# Side-chain changes in a nanobody against a winged helix-turn-helix regulator

The target was a winged helix-turn-helix transcriptional regulator, possibly a single domain of it. The site was mostly helical, pairing a hydrophobic patch with polar and charged neighbors.

Target sequence: MDTMQKLSQERVEFAANMFKLLGHPLRLRIVELLDLQGEMTVTEIQTAVEEPQSTVSIYLNRMKTVGLLTSRREGNQSFYTLAEPKLRTLLDCLRGCPLDE

Starting nanobody: QVQLVESGGGLVQAGGSLRLSCAASGIDLSGYVTAWYRQDPGKQRALVARIILGGRLIYDDSVKGRFTISRDNAKNTVHLQMNSLKPEDTAVYYCNAISLDTLDDYWGQGTQVTVSS

Computed backbone of the complex, before any changes:
């Protein structure tokens, strides 16, 4: 499929969908935590965002289902990490942007 | 009103093929994660295949190499090409879509696939 010279249709669709997904405060906070900490349990995430564990667990599972997060199970605990490598690049860019100028 | 409508199920001999289709209305599937699930009697729905964020494809191990999920954004449909069918593939198959905006999900009514030996 031929698209615009700067961005392919696939890249535009991916970016639009990523912005929809990140346009929610709790989701963005969770993504930021995982980017900074790497891997976290549900309990660690719950404590950091100050939300009930049941709410956080449902949210994390949905974020995993859509491909934003991945998880591994070790014993009774689930450990979550970011699944989308392009997201880390975006977050690095935002951190490097001088906002106080 | 959001609707997902499956079609293409039916009776087929082992070794045969079917192509399931899911037509969406009321939503634009390009903003959704789409999937096919199956349900055996008395069991919960189980993932068969999913197209996730970034276009990556997820398959249950039992169907890898035999089934192919695809989405046609122009027709607003998602498909499951089912090849080399086995009696174990007999189930009701459901189309599923999850909004990338709200994370709400939607389900079709299901279509029966029956594979005779």
């Amino acid at each position: 499929m031929d698209t615009m010279q700067k961005l392919s249709q696939e890249r535009v669709e991916f970016a639009a969908n990523m912005f929809k997904l990140l346009g929610h405060p709790l989701r963005l906070r969770i993504v930021e935590l995982l980017d900074l900490q790497g891997e976290m349990t549900v309990t660690e995430i719950q404590t950091a965002v100050e939300e009930p564990q049941s709410t956080v667990s449902i949210y994390l599972n949905r974020m995993k289902t859509v491909g934003l997060l991945t998880s591994r199970r070790e014993g009774n605990q689930s450990f979550y990490t970011l699944a989308e490598p392009k997201l880390r690049t975006l977050l690095d860019c935002l951190r490097g942007c001088p906002l106080d100028e | 009103q959001v609707q997902l409508v499956e079609s293409g199920g039916g009776l087929v001999q082992a070794g045969g093929s079917l192509r399931l289709s899911c037509a969406a209305s009321g939503i634009d599937l390009s903003g959704y994660v789409t999937a096919w699930y199956r349900q055996d009697p008395g069991k919960q729905r189980a993932l068969v295949a999913r197209i996730i964020l970034g276009g990556r494809l997820i398959y249950d191990d039992s169907v890898k190499g035999r089934f192919t999920i695809s989405r046609d954004n122009a027709k607003n449909t998602v498909h499951l090409q089912m090849n080399s069918l086995k009696p174990e593939d007999t189930a009701v198959y459901y189309c599923n879509a999850i909004s990338l905006d709200t994370l709400d999900d939607y389900w079709g009514q299901g279509t029966q696939v029956t594979v005779s030996s």

Numbering runs sequentially along each chain, not by an antibody scheme. None of these binders was made or assayed, so all structures and binding effects are computed predictions.

The target's patch comprised Phe14, Met18, Leu21 and Val66, with Glu13, Asn17, Lys20, Arg27 and Arg62 nearby. Each variant was built on and compared with the parent, the best design up to that point.

## Val33Ile, Ile52Arg and Thr102Ser

Binder Val33 in CDR1 lay against target Val66, and Ile52 in CDR2 against target Val66 and Gly67. Thr102 in CDR3 grazed target Arg27. The combination was predicted to be strongly deleterious, and no reliable complex emerged. A charged arginine may suit that nonpolar surface poorly, but its effect was not isolated.

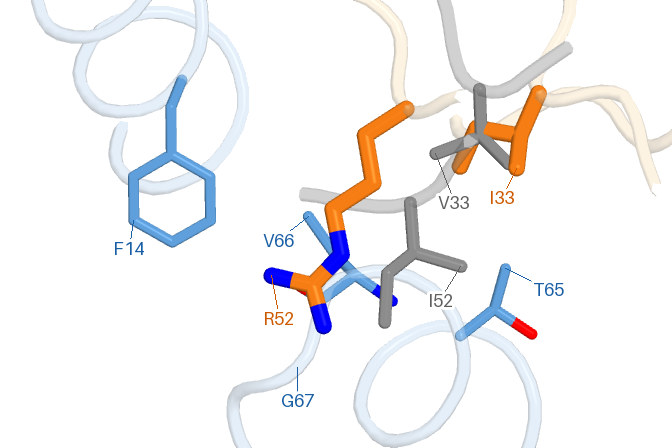
Ile52Arg and Val33Ile with target Phe14, Thr65, Val66 and Gly67, with old side chains gray, new ones orange and target residues blue. These views use one predicted model apiece and draw its polar contacts as dashes; the description keeps to bonds found in a majority of the models.

## Leu100Tyr

Binder Leu100 in CDR3 rested on target Asn17, Leu21 and Val66. With tyrosine there, predicted affinity rose, and this variant became the parent. Tyr100 kept those partners, reached target Lys20 and hydrogen-bonded through the backbone to target Arg27, while binder Leu53 gained contact with target Asn17. The larger ring probably covered both the hydrophobic patch and the lysine's aliphatic stem.

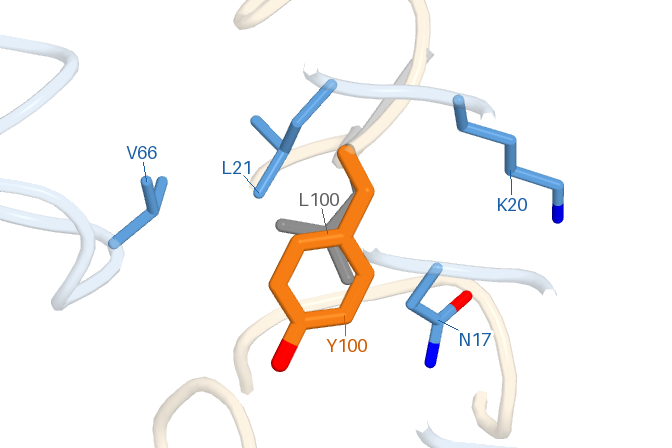
Leu100Tyr with target Asn17, Lys20, Leu21 and Val66.

## Leu53Ile, Tyr100Leu and Asp105Glu

Binder Leu53 in CDR2 touched target Phe14, Asn17, Met18 and Leu21 and shared a backbone hydrogen bond with Val66. Tyr100 spanned target Asn17, Lys20, Leu21 and Val66, while Asp105 in CDR3 had no stable partner. Predicted affinity fell. Ile53 lost target Phe14 and Leu21, and Leu100 lost Lys20. The reduced packing may have outweighed a new salt bridge between binder Glu105 and target Arg62.

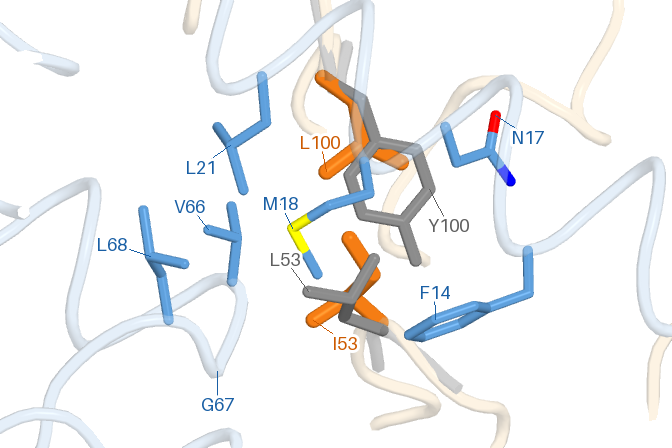
Leu53Ile and Tyr100Leu with target Phe14, Asn17, Met18, Lys20's neighbor Leu21, and Val66.

## Gly31Ala, Ile52Met and Asp104Gln

Binder Gly31 in CDR1 brushed target Asn17 and Lys20, Ile52 covered target Val66 and Gly67, and Asp104 in CDR3 skimmed target Arg62. These changes were predicted to be highly deleterious, leaving no dependable binding pose. Flexible methionine might fit less snugly than branched isoleucine, though either companion change could have been responsible.

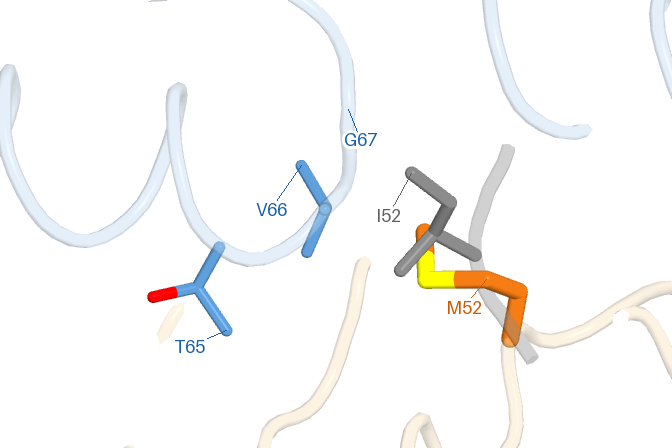
Ile52Met with target Thr65, Val66 and Gly67.

## Asp104Asn

Binder Asp104 made only glancing contact with target Arg62. Removing its charge was predicted to be neutral, and the parent stayed. Asn104 remained just as peripheral, while binder Leu53 picked up target Gly67. The acid had apparently contributed little.

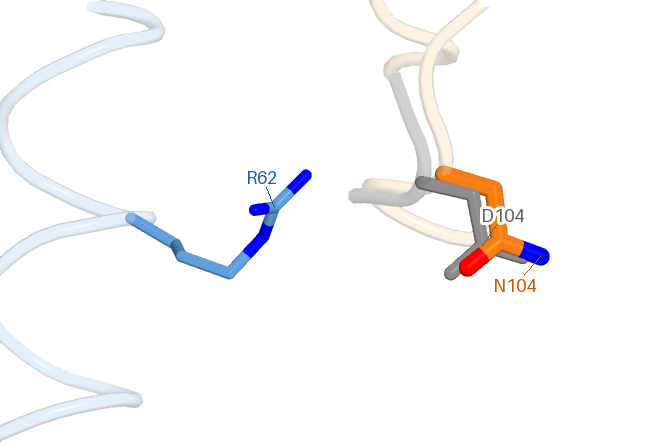
Asp104Asn with target Arg62.

## Leu103Lys

Binder Leu103 in CDR3 nestled against target Arg27, Arg62 and Val66, with a backbone hydrogen bond to Arg62. Predicted affinity fell sharply. Lys103 held no lasting contact, although binder Thr102 now touched target Arg62 and binder Arg56 bonded to the backbone of target Ala83. Leucine can pack against the nonpolar stems of arginines, whereas lysine's positive charge was probably repelled.

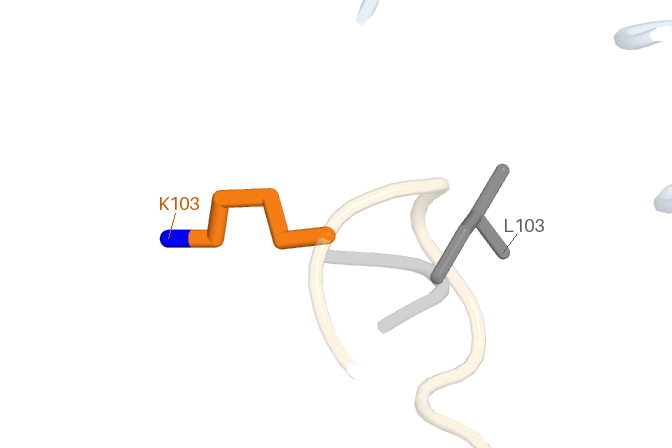
Leu103Lys, with the old binder laid onto the new pose and no target residue near enough to draw.

## Asp105Tyr

Binder Asp105 had no persistent contact with the target. Tyrosine left predicted affinity essentially unchanged and was not adopted. Its ring did settle against target Arg62, suggesting that extra packing at this edge was worth little.

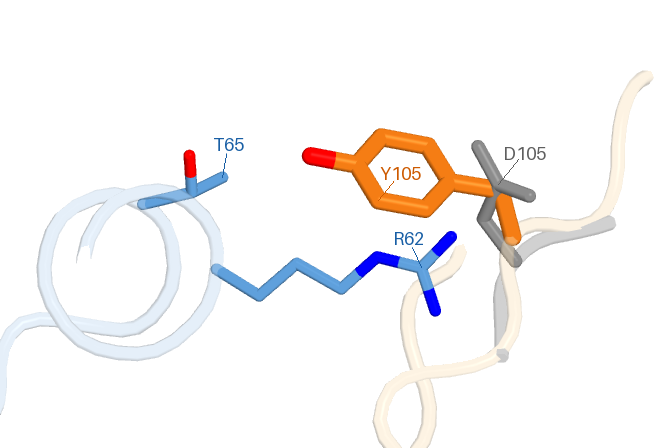
Asp105Tyr with target Arg62 and Thr65.

## Leu53Asn

Binder Leu53 sat among target Phe14, Asn17, Met18 and Leu21, its backbone bonded to Val66. The change was predicted to be deleterious. Asn53 hydrogen-bonded to target Asn17 and the Phe14 backbone but gave up Met18, Leu21 and the Val66 bond, and binder Ile52 also lost target Val66. The new polar bonds probably could not repay the lost hydrophobic burial.

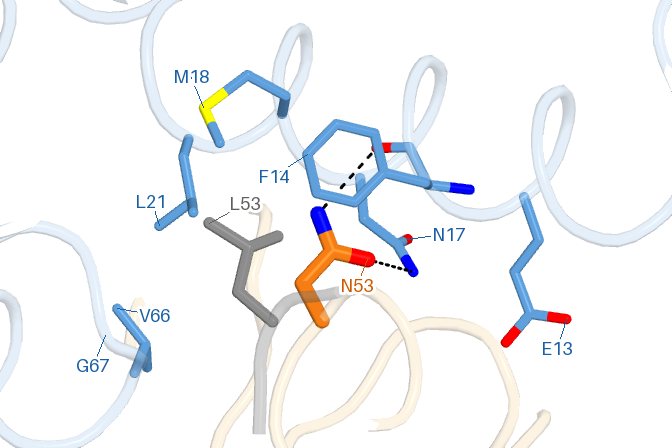
Leu53Asn with target Phe14, Asn17, Met18, Leu21 and Val66.

## Gly55Asn, Asp101Glu and Asp104Asn

Binder Gly55 in CDR2 lacked a steady partner. Asp101 in CDR3 leaned on target Lys20 and made a backbone hydrogen bond to Arg27, and Asp104 brushed target Arg62. Together the changes were predicted to be beneficial, and all three entered the new parent.

Asn55 lightly touched target Glu13, while Glu101 and Asn104 kept their predecessors' contacts. Binder Leu53 gained target Gly67, and binder Asp105 formed a salt bridge with target Arg62. Since Asp104Asn alone had been predicted to be neutral, the gain probably involved one or both of the other changes.

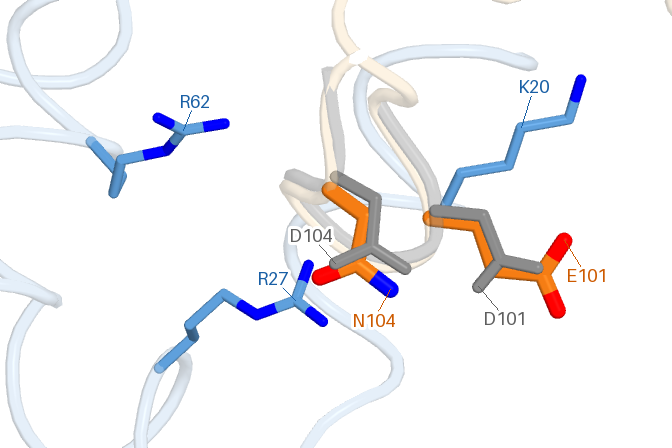
Asp101Glu and Asp104Asn with target Lys20, Arg27 and Arg62.

## Arg50Lys, Asn55Phe and Tyr100Pro

Binder Arg50 in CDR2 lay on target Thr65, Asn55 grazed target Glu13, and Tyr100 covered target Asn17, Lys20, Leu21 and Val66. Predicted affinity dropped steeply. Lys50 bonded to the target's Thr65 backbone and Phe55 reached target Glu10 and Phe14, but Pro100 lost Asn17 and Val66. Binder Ser30, Ile52 and Leu53 also shed contacts. Small, rigid proline plausibly disturbed the center of the interface, although it was not tried alone.

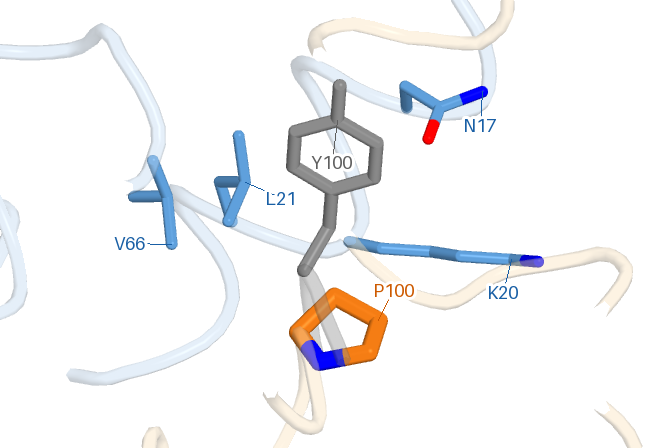
Tyr100Pro with target Asn17, Lys20, Leu21 and Val66.

## Arg56Gly, Asn104Arg and Asp105Ser

Binder Arg56 in CDR2 hydrogen-bonded to the backbone of target Gly67. Asn104 skimmed target Arg62, with which Asp105 formed a salt bridge. This set was predicted to be deleterious. None of the replacements held a stable contact. Losing those polar links, or bringing a positive charge near target Arg62, could explain the result.

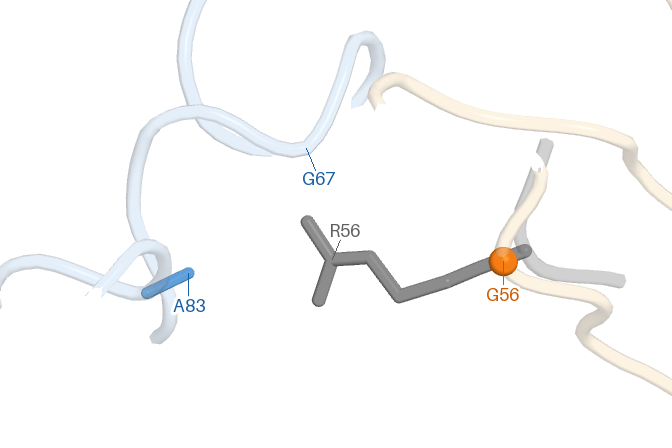
Arg56Gly with target Gly67 and Ala83.

## Leu53Trp, Ile98Phe and Asn104Leu

Binder Leu53 touched target Phe14, Met18, Leu21 and Gly67 and bonded to the Val66 backbone. In CDR3, Ile98 brushed target Arg62, Thr65 and Val66, and Asn104 brushed Arg62. The fall in predicted affinity was large. Trp53 spread to target Asn17 and Leu68, Phe98 packed more closely, and Leu104 stayed peripheral. However, the Val66 backbone bond vanished, and binder Arg50 and Ile52 lost target Thr65 and Gly67, respectively. The bulky rings may have pushed CDR2 out of position.

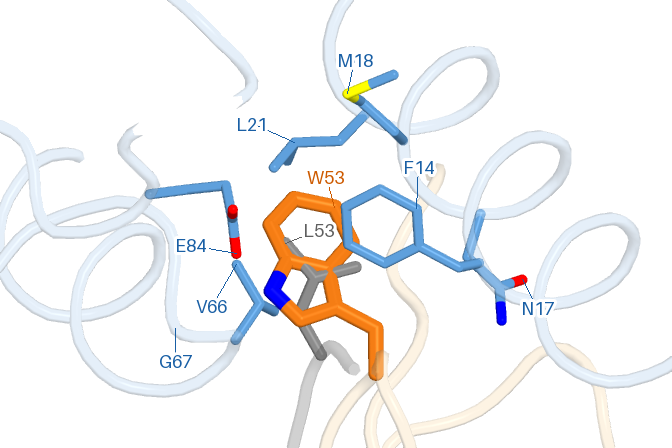
Leu53Trp with target Phe14, Asn17, Met18, Leu21, Val66 and Gly67.

## Gly54Pro, Thr102Leu and Leu103Ile

Binder Gly54 in CDR2 lightly touched target Phe14, as Thr102 did target Arg27. Leu103 fitted among target Arg27, Tyr59, Arg62 and Val66. The variant was predicted to be severely deleterious and could not be placed reliably on the target. Proline may have strained the CDR2 turn, or isoleucine may have fitted leucine's niche poorly; these effects could not be separated.

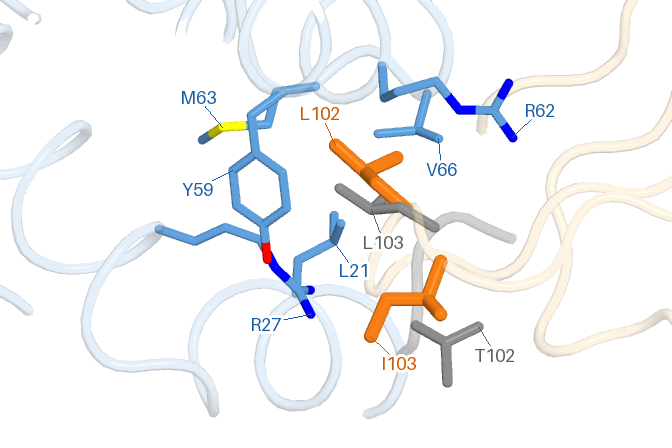
Thr102Leu and Leu103Ile, laid onto the earlier design's pose, with target Arg27, Tyr59, Arg62 and Val66.

## Tyr100Leu

Binder Tyr100 lay across target Asn17, Lys20, Leu21 and Val66. Restoring leucine lowered predicted affinity. Leu100 gained a backbone bond with target Leu21 but lost Lys20, and binder Leu53 slipped off target Leu21 and Gly67. This isolated reversal suggested that the ring both broadened its own contact and helped seat CDR2.

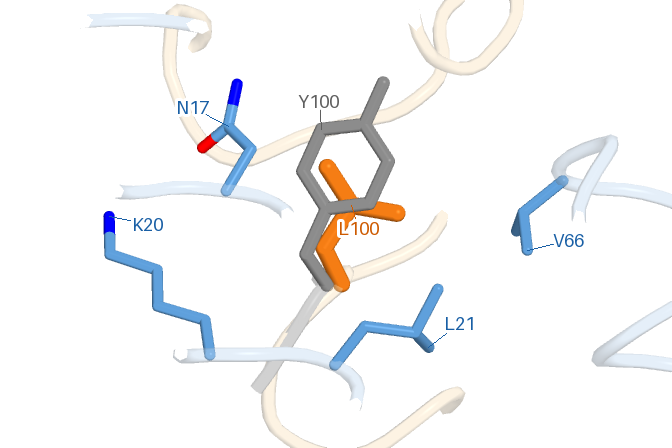
Tyr100Leu with target Asn17, Lys20, Leu21 and Val66.

## Ile98Phe, Tyr100Asn and Asp105Ser

Binder Ile98 skirted target Arg62, Thr65 and Val66, Tyr100 reached from target Lys20 to Val66, and Asp105 paired with target Arg62. Predicted affinity plunged, and no trustworthy pose was found. A small polar residue in place of the tyrosine probably covered the patch poorly, though the other changes may have contributed.

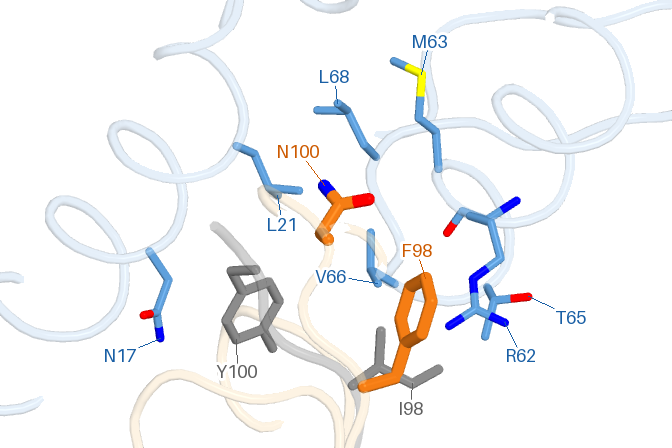
Tyr100Asn and Ile98Phe, laid onto the earlier design's pose, with target Asn17, Leu21, Arg62, Thr65 and Val66.

## Tyr32Phe

Binder Tyr32 in CDR1 made no sustained contact with the target. Deleting its hydroxyl was predicted to be neutral, so the parent was kept. Phe32 likewise stayed clear of the target, which probably explains the indifference.

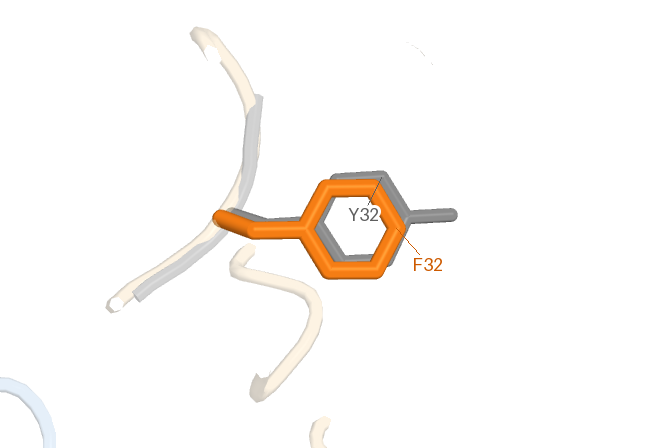
Tyr32Phe, with no target residue close enough to draw.

## Gly31Asp, Leu53Tyr and Arg56Lys

Binder Gly31 grazed target Asn17 and Lys20, Leu53 occupied the patch around target Met18, and Arg56 bonded to the backbone of target Gly67. The trio was predicted to be strongly deleterious. Asp31 formed a salt bridge with target Lys20, and Tyr53 hydrogen-bonded to target Gly67 and Glu84 but lacked the Val66 backbone bond. Lys56 disengaged, and binder framework residues Arg71 and Asn73 lost target Glu13. The new bonds may have come at the cost of shifting the whole binder.

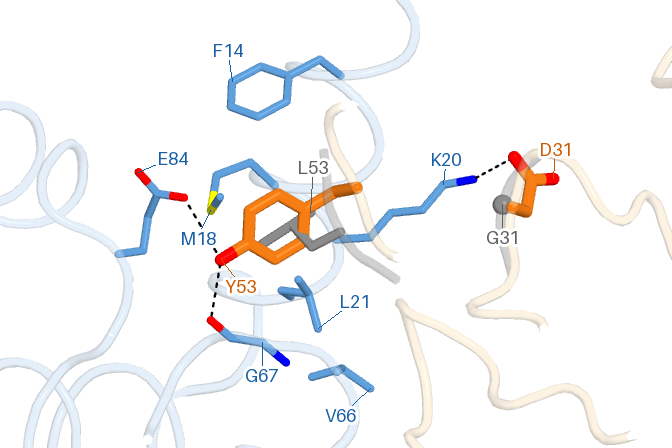
Leu53Tyr and Gly31Asp with target Phe14, Met18, Lys20, Gly67 and Glu84.

## Ser30Lys

Binder Ser30 in CDR1 made a backbone hydrogen bond to target Asn17. Predicted affinity held about level, and the change was not carried forward. Lys30 kept the bond, which presumably depended little on the side chain. Elsewhere, binder Arg56 gained a salt bridge with target Glu84, while binder Asn73 lost its bond to target Glu13.

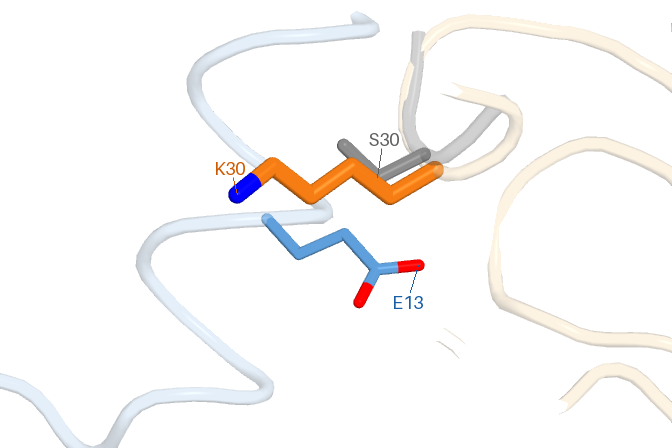
Ser30Lys with target Glu13.

## Gly31Pro, Gly54Asp and Glu101Ala

Binder Gly31 brushed target Asn17 and Lys20, and Gly54 brushed target Phe14. Glu101 rested on target Lys20, with a backbone bond to Arg27. Predicted affinity fell a long way. Pro31 touched target Lys20, which Ala101 no longer reached. Asp54 paired with target Lys86 but sat near the like-charged Glu84. Binder Ser30 and Arg71 lost their links to target Asn17 and Glu13, respectively. Charge repulsion and stiffer loops were plausible causes, neither isolated.

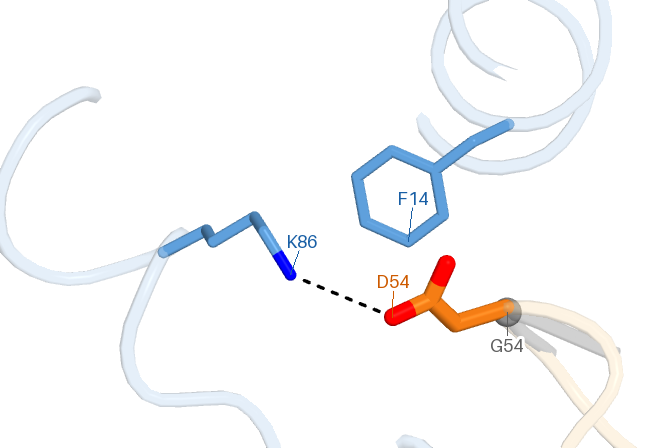
Gly54Asp with target Phe14 and Lys86.

## The final design and what the target favors

The best design carried Gly55Asn, Leu100Tyr, Asp101Glu and Asp104Asn. Its predicted affinity was far above that of the start, with moderate confidence in the modelled interface.

Final sequence: QVQLVESGGGLVQAGGSLRLSCAASGIDLSGYVTAWYRQDPGKQRALVARIILGNRLIYDDSVKGRFTISRDNAKNTVHLQMNSLKPEDTAVYYCNAISYETLNDYWGQGTQVTVSS

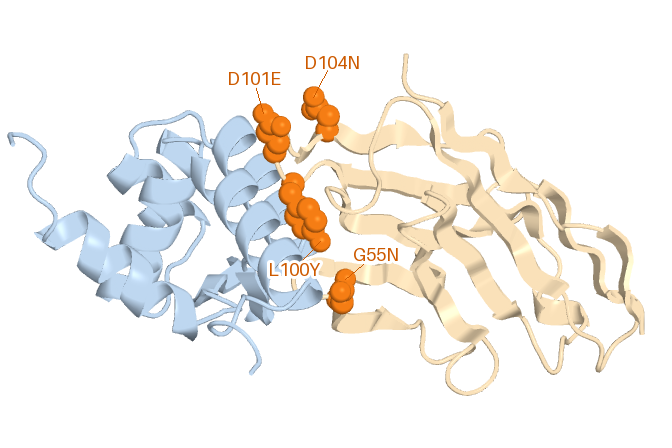
The final complex, with the target pale blue, the binder pale orange and side chains that differ from the start as orange spheres.

The predictions favored a closely fitted hydrophobic center. At binder position 53, leucine covered target Phe14, Met18 and Leu21 while keeping the backbone bond to Val66. At 100, tyrosine outdid leucine and extended to target Lys20. At 103, nonpolar leucine suited the niche between target Arg27 and Arg62. Single changes supported each of these preferences.

Evidence from combined changes, which is weaker, favored keeping binder Ile52 on target Val66, Arg56 by target Gly67, Glu101 by target Lys20, and the glycines at 31 and 54. Binder positions 30, 32, 104 and 105 each tolerated a single change.

The predictions argued against a small polar residue at 53, positive charge at 103 and, less certainly, large rings at 53. New salt bridges or hydrogen bonds did not rescue variants that disturbed the central fit.